User: Which surface does this minibinder cover on its target, a KTSC domain-containing protein from Caballeronia?

Target: MQPYRNLAGNSGVEAFDILRDGIKVRFVSGGTYLYDYRVPGRTRVEEMKQLARAGRGLSTYIAKFGAEYAEKID

Starting binder: SPEARKELEELVAEALRLGLLDPNSPEVKEQARKIADFARKNYDPNSPSSEVAQAMFEVGAELGVDEELVANIALRVADILHQ

Co-folded model of the target and the binder:
Amino acid sequence: MQPYRNLAGNSGVEAFDILRDGIKVRFVSGGTYLYDYRVPGRTRVEEMKQLARAGRGLSTYIAKFGAEYAEKID
Amino acid sequence: SPEARKELEELVAEALRLGLLDPNSPEVKEQARKIADFARKNYDPNSPSSEVAQAMFEVGAELGVDEELVANIALRVADILHQ
């Protein structure tokens, strides 16, 4: 997994892994979640990828618009 | 119900206050569990996390708490609710 830059300084996201049809997100509290084109859907996943690469706003986006996930990995 | 929502908002306000001190503290973890337990008892068991998230961001905005901190705690509650 690639570390999340956390440019805001207080994000709960620790790391992420960009996949073709999804994104895996690991949180500081523990837990790794898969978000994919089925759940929560392509639009949300692509926005999460943009925010993950930017290092800012990913956890806010997930909490507001993308809290549904395809799978909890751990 | 309006009464359940008011109590949820009070629990949320305490979680945000504790999170301002230390978002990774055991106190925040325990408060997140209280919120999750309350939501399970009082809201639709199929989607209790959406009501919690709405309350978290609404109370956070009222208190002027940074949205990334609000999201940090909201997602912790959501994780508990989905276990």
């Amino acid at each position: 997994m690639q570390p999340y830059r956390n440019l805001a300084g207080n994000s709960g996201v620790e790391a992420f892994d960009i996949l073709r049809d999804g994104i895996k997100v690991r949180f500081v509290s523990g837990g790794t979640y898969l978000y994919d084109y089925r759940v929560p859907g392509r639009t949300r996943v692509e926005e999460m990828k943009q925010l993950a690469r930017a290092g800012r706003g990913l956890s806010t986006y997930i909490a507001k618009f993308g809290a549904e996930y395809a799978e909890k990995i751990d | 119900s309006p009464e359940a929502r008011k109590e949820l908002e009070e629990l949320v306000a305490e979680a945000l206050r504790l999170g301002l001190l230390d978002p990774n503290s055991p106190e925040v973890k325990e408060q997140a569990r209280k919120i999750a337990d309350f939501a399970r008892k009082n809201y639709d068991p199929n989607s209790p996390s959406s009501e919690v998230a709405q309350a978290m961001f609404e109370v956070g905005a009222e208190l002027g708490v940074d949205e990334e901190l609000v999201a940090n705690i909201a997602l912790r509650v959501a994780d508990i609710l989905h276990q």

Expert: It covers the target helix spanning S59 to K64, the strand residues F27 and Y33, and loops bearing N10, G12, S29 and Y69. The binder's fourth helix makes most of the contacts. All structures and binding effects here are computed rather than measured, so they may be mistaken.

User: What's the likely effect of L75A in the binder?

Expert: Likely a large loss in binding. L75, on helix 4, nestles against the target's F27, S59, I62 and A63. With alanine, no reliable complex is predicted, probably because a methyl group leaves this largely nonpolar patch unfilled.

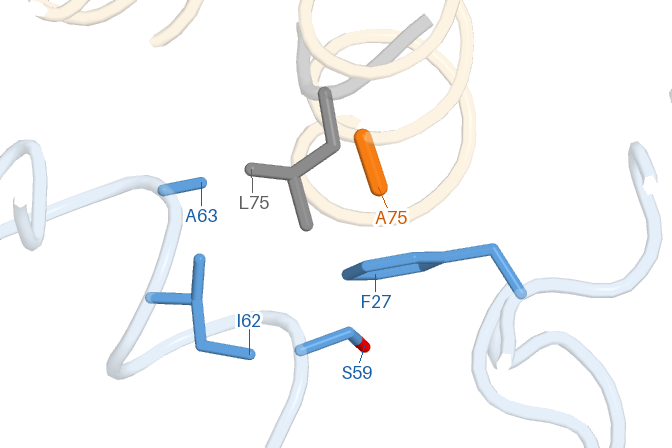
L75A, with the old side chain gray, the new one orange, and target residues F27, S59, I62 and A63 blue. Only one of the repeated predictions is pictured each time, with dashes for its possible hydrogen bonds; the text goes by what most predictions agree on, which may be fewer bonds.

User: Is the effect of D79K on affinity positive, negative, or null?

Expert: Null, as predicted here, so D79 stays. On helix 4, it hydrogen-bonds to the target's Y33 and forms a salt bridge with its K72. Lysine instead lies against target F27 and Y33, apparently an even trade once contact shifts elsewhere are included.

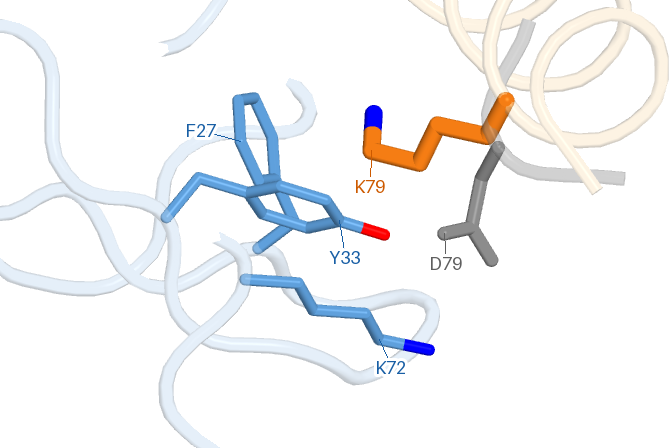
D79K beside target F27, Y33 and K72.

User: For binding, is L75T an upgrade or a downgrade?

Expert: A predicted downgrade. The binder can no longer be placed with certainty. Threonine is shorter and more polar than leucine, and less suited to a helix, so it probably covers target F27 and I62 poorly.

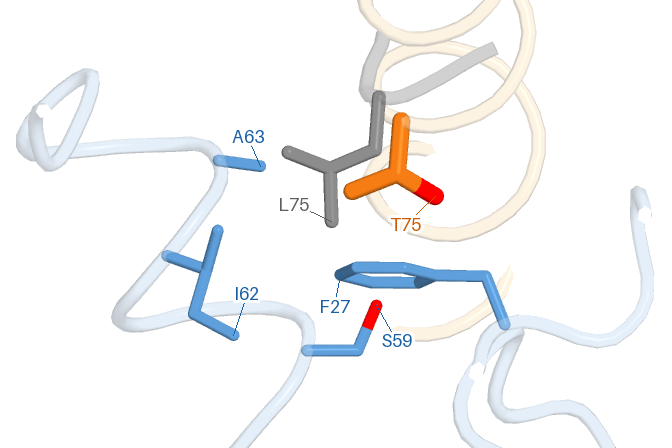
L75T beside target F27, S59, I62 and A63.

User: Would you expect L75F to loosen the binder's hold?

Expert: Yes, the modelled hold loosens, and the binding arrangement becomes uncertain. Phenylalanine is hydrophobic too, which suggests that leucine's niche selects for size and shape as well.

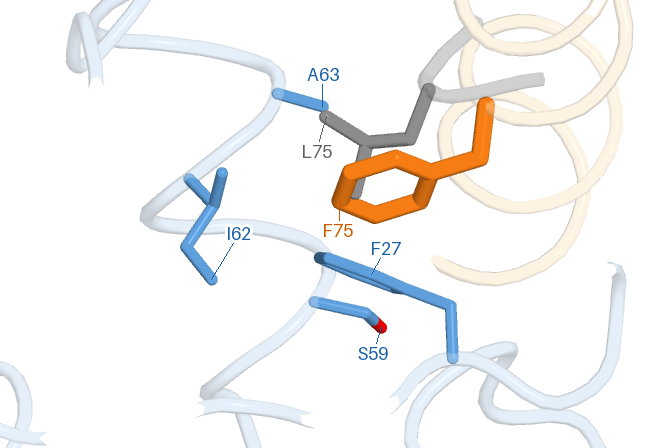
L75F beside target F27, S59, I62 and A63.

User: What's the likely effect of A71K?

Expert: Likely a large loss in binding. A71, on helix 4, sits against target S59 and T60. No dependable complex emerges with lysine, whose long, charged chain presumably finds no room between the helices.

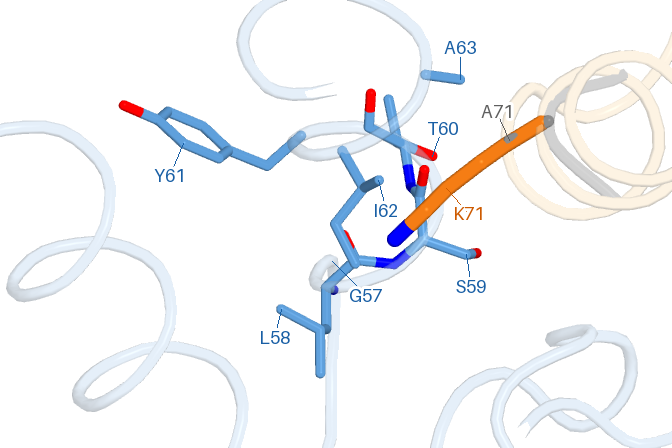
A71K laid onto the earlier design's pose, with target G57 through A63.

User: Is F57Y positive, negative, or null for affinity?

Expert: Negative, by prediction. F57 reaches from helix 3 to target A63 and K64. Tyrosine adds only a hydroxyl, which might be crowded or costly to bury, but the variant's placement is too uncertain to tell.

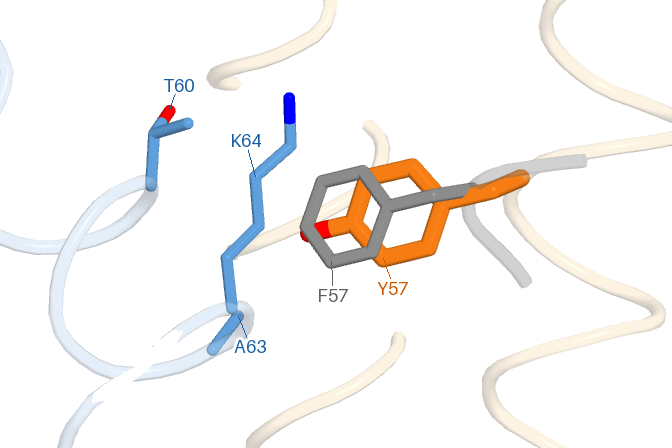
F57Y beside target T60, A63 and K64.

User: Is F57D/L69R an upgrade or a downgrade?

Expert: A steep predicted downgrade, with no trustworthy binding arrangement. Aspartate puts a charge where the ring met target A63 and K64, while arginine replaces a helix 4 leucine that only grazed target N10. Either replacement could be responsible.

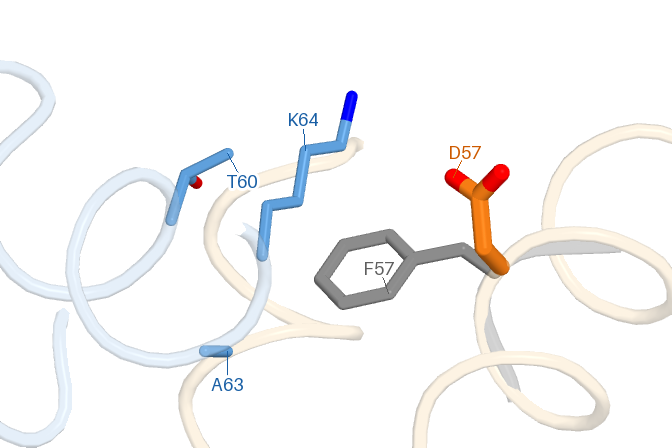
F57D laid onto the earlier design's pose, with target T60, A63 and K64.

User: Would you expect D79H to loosen the hold?

Expert: No, it is predicted to tighten it, and this becomes the working design. Histidine gives up aspartate's links to target Y33 and K72 and rests against F27 and Y33. Lysine reaches the same aromatic pair without benefit, so the flat ring may be what suits them.

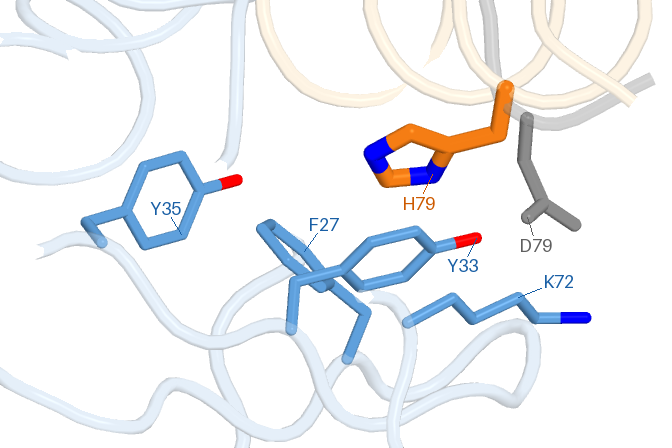
D79H beside target F27, Y33, Y35 and K72.

User: What is A71G likely to do to that design?

Expert: Likely weaken binding. Alanine's snug contact with target S59 and T60 dwindles to a light touch on these and A63, although the binder's E67 and E68 gain hydrogen bonds. Glycine may also destabilize the helix. With lysine apparently too large, alanine seems well sized.

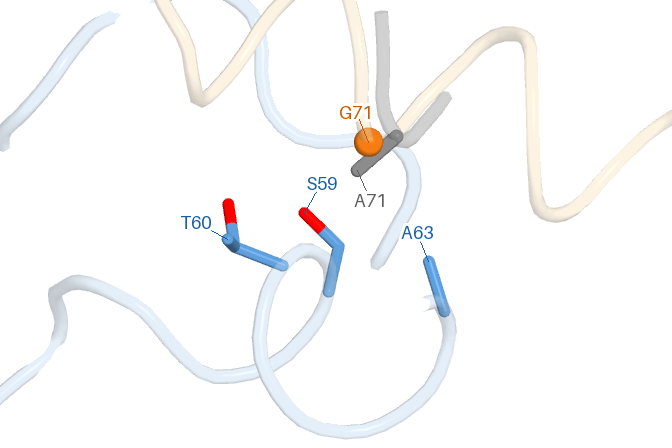
A71G beside target S59, T60 and A63.

User: Is the effect of H82Y positive, negative, or null?

Expert: Null for predicted affinity, so it is not kept. H82, at the end of helix 4, touches target Y69. Tyrosine spreads across target A67, E68 and Y69, adding a backbone hydrogen bond with Y69. Meanwhile, the binder's N72 and R76 lose their contacts, perhaps cancelling the benefit.

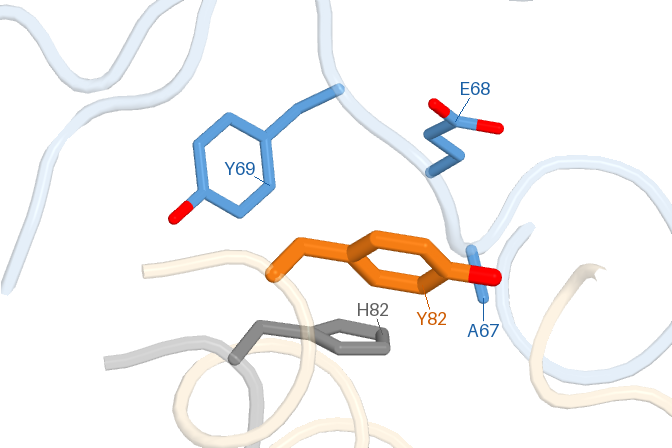
H82Y beside target A67, E68 and Y69.

User: Is E67P/H79E an upgrade or a downgrade?

Expert: A large downgrade in the predictions, which settle on no clear complex. Proline removes the salt bridge from helix 4 to target K64, and glutamate puts a charge where histidine met target F27 and Y33. This step cannot separate their effects.

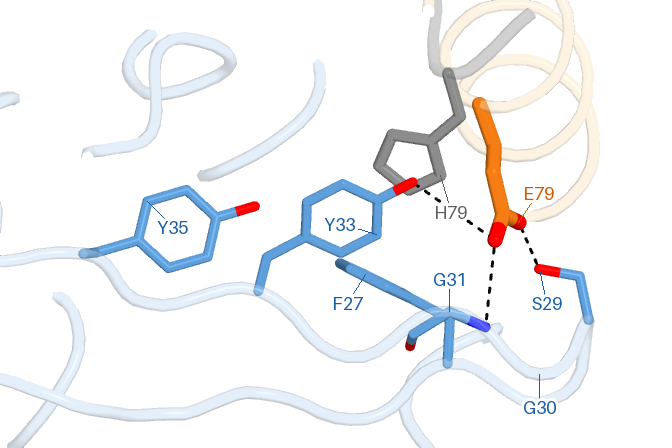
H79E with target residues including F27, Y33 and Y35.

User: Would you expect V65I/H79D to loosen the hold?

Expert: Yes, it is expected to loosen. Binder loop position 65 makes no lasting target contact with either side chain. Aspartate regains its bonds to target Y33 and K72 but forfeits histidine's packing. Undoing that earlier gain probably explains the loss, though V65I may contribute.

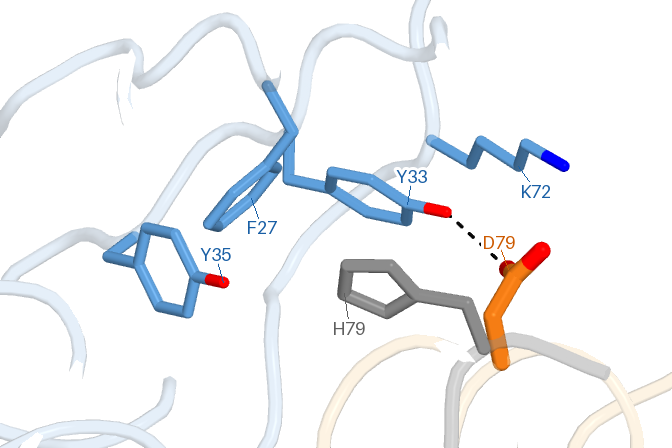
H79D beside target F27, Y33, Y35 and K72.

User: What's the likely effect of N24L/H82Y?

Expert: Likely a gain in binding, and both join the working design. In a binder loop, N24 only brushes target V28, whereas leucine settles against V28 and S29. Y82 covers target A67, E68 and Y69 and hydrogen-bonds to the target's G66 backbone, as does binder S49. Since H82Y alone is neutral, leucine appears to make the difference, by itself or together with tyrosine.

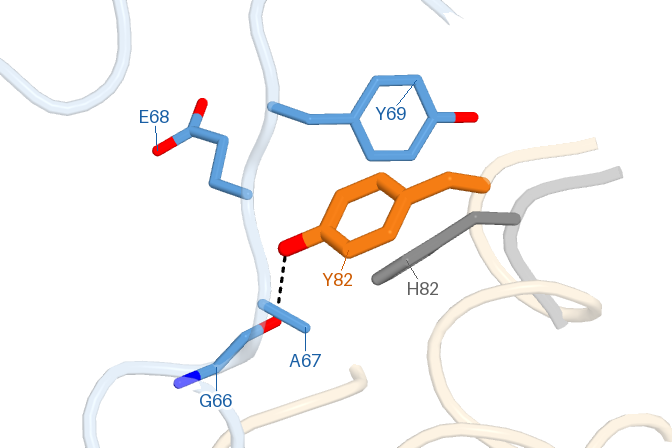
H82Y beside target G66, A67, E68 and Y69.

User: Is R76I positive, negative, or null for affinity?

Expert: Positive, as computed, and it is carried forward. Both side chains reach from helix 4 to target S29, so the contacts don't explain the gain. A compact, uncharged side chain may simply cost less to hold there.

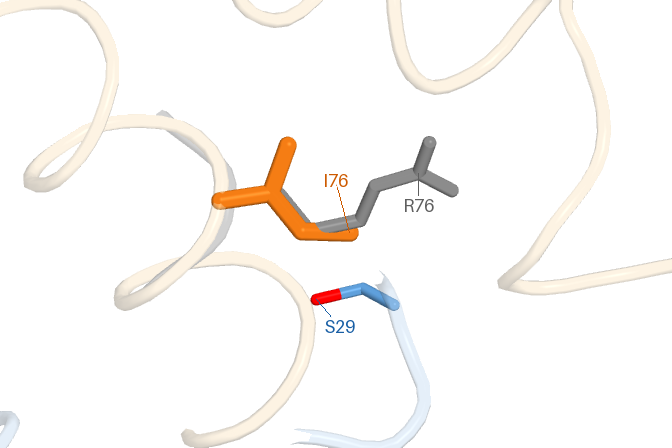
R76I beside target S29.

User: Is N72H/A78L an upgrade or a downgrade?

Expert: A predicted upgrade, and both helix 4 replacements enter the working design. Histidine trades asparagine's hydrogen bonds to the target backbone at N10 and G12 for packing against G12. Leucine covers target G66 and A67, where alanine scarcely reached A67, while binder Y82 loses touch with target E68. Glycines leave backbone exposed for larger side chains to lie on, which could favor either replacement.

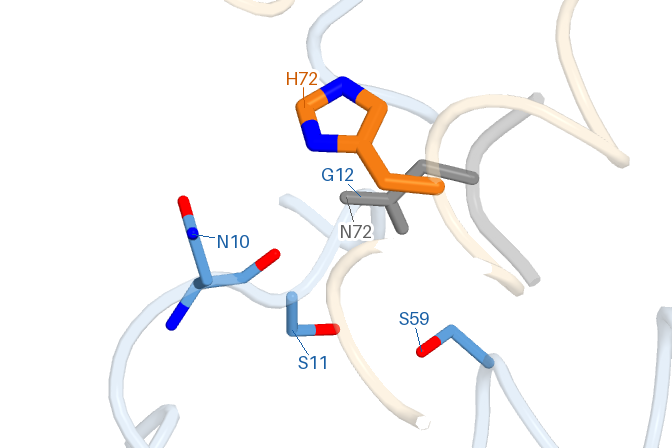
N72H beside target N10, S11, G12 and S59.

User: Would you expect A53I/E68I to loosen the hold?

Expert: Yes, the predicted hold loosens greatly, leaving no well-defined complex. A53, on helix 3, lies just within reach of target A63, where isoleucine might crowd. Binder E68, on helix 4, hydrogen-bonds to target S59 and T60, which isoleucine's side chain cannot do. Both could matter.

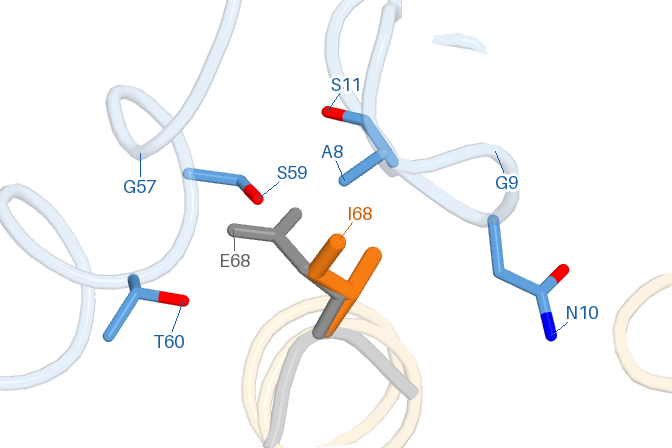
E68I laid onto the earlier design's pose, with target residues including N10, S59 and T60.

User: What's the likely effect of E68N?

Expert: Likely a loss in binding. Asparagine leaves target S59 and T60, instead hydrogen-bonding to the target's G9 backbone and touching N10 and S11. Contacts also shift farther along helix 4. Polarity alone seems insufficient without glutamate's reach or charge.

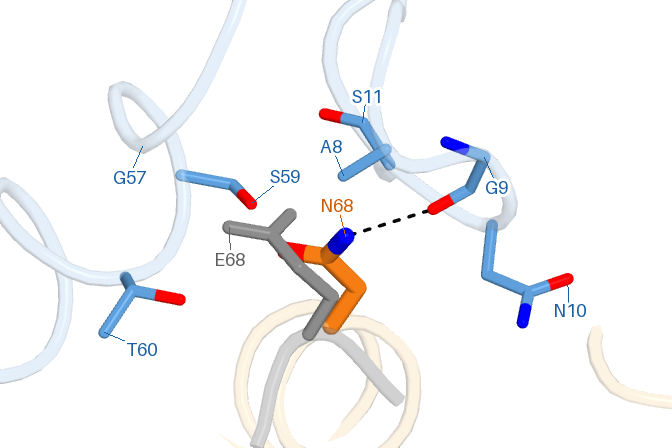
E68N with target residues including G9, N10, S11, S59 and T60.

User: Is E68Q/L78V positive, negative, or null for affinity?

Expert: Strongly negative, by prediction. Glutamine keeps the hydrogen bond to target S59 and touches N10, but loses T60. Valine retains target A67 but misses G66, and binder Y82 exchanges its bond to G66 for one to Y69. Lost charge and lost bulk may both contribute.

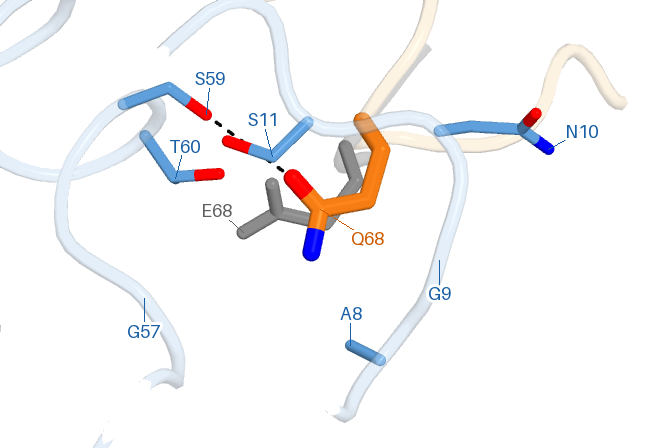
E68Q with target residues including N10, S59 and T60.

User: Which design comes out best, and what does this target want from a binder?

Expert: The best carries N24L/N72H/R76I/A78L/D79H/H82Y. It is predicted to bind far better than the starting design, with a confidently modelled interface.

Final binder: SPEARKELEELVAEALRLGLLDPLSPEVKEQARKIADFARKNYDPNSPSSEVAQAMFEVGAELGVDEELVAHIALIVLHILYQ

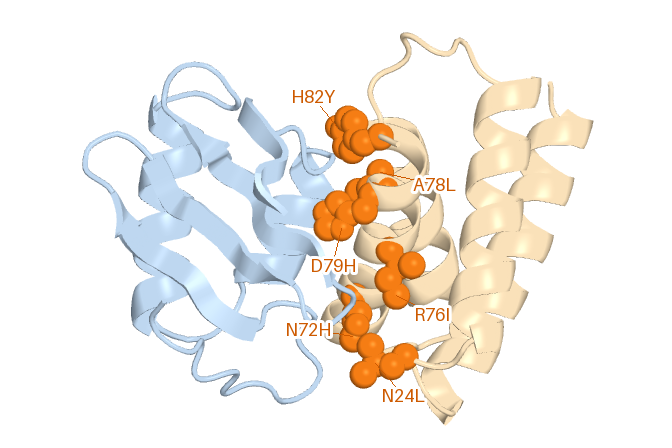
The final complex, with the target pale blue, the binder pale orange, and side chains that differ from the start as orange spheres.

The predictions favor an interface built on binder helix 4: leucine at 75 for the patch around target F27 and I62, alanine at 71 where the helices meet, and glutamate at 68 to bond with target S59 and T60. Binder F57 and E67 flank this core, both reaching target K64.

Around it, they favor packing: histidine at 79 against target F27 and Y33, and isoleucine at 76 against target S29. The binder's L24 with Y82, and H72 with L78, extend coverage of the target's loops, though their gains appear only as pairs.

They disfavor shrinking L75 or making it aromatic, glycine or lysine at 71, a hydroxyl on F57, and a shorter, neutral side chain at 68. Nor is a salt bridge always worth keeping: at 79, a ring that packs is predicted to do better.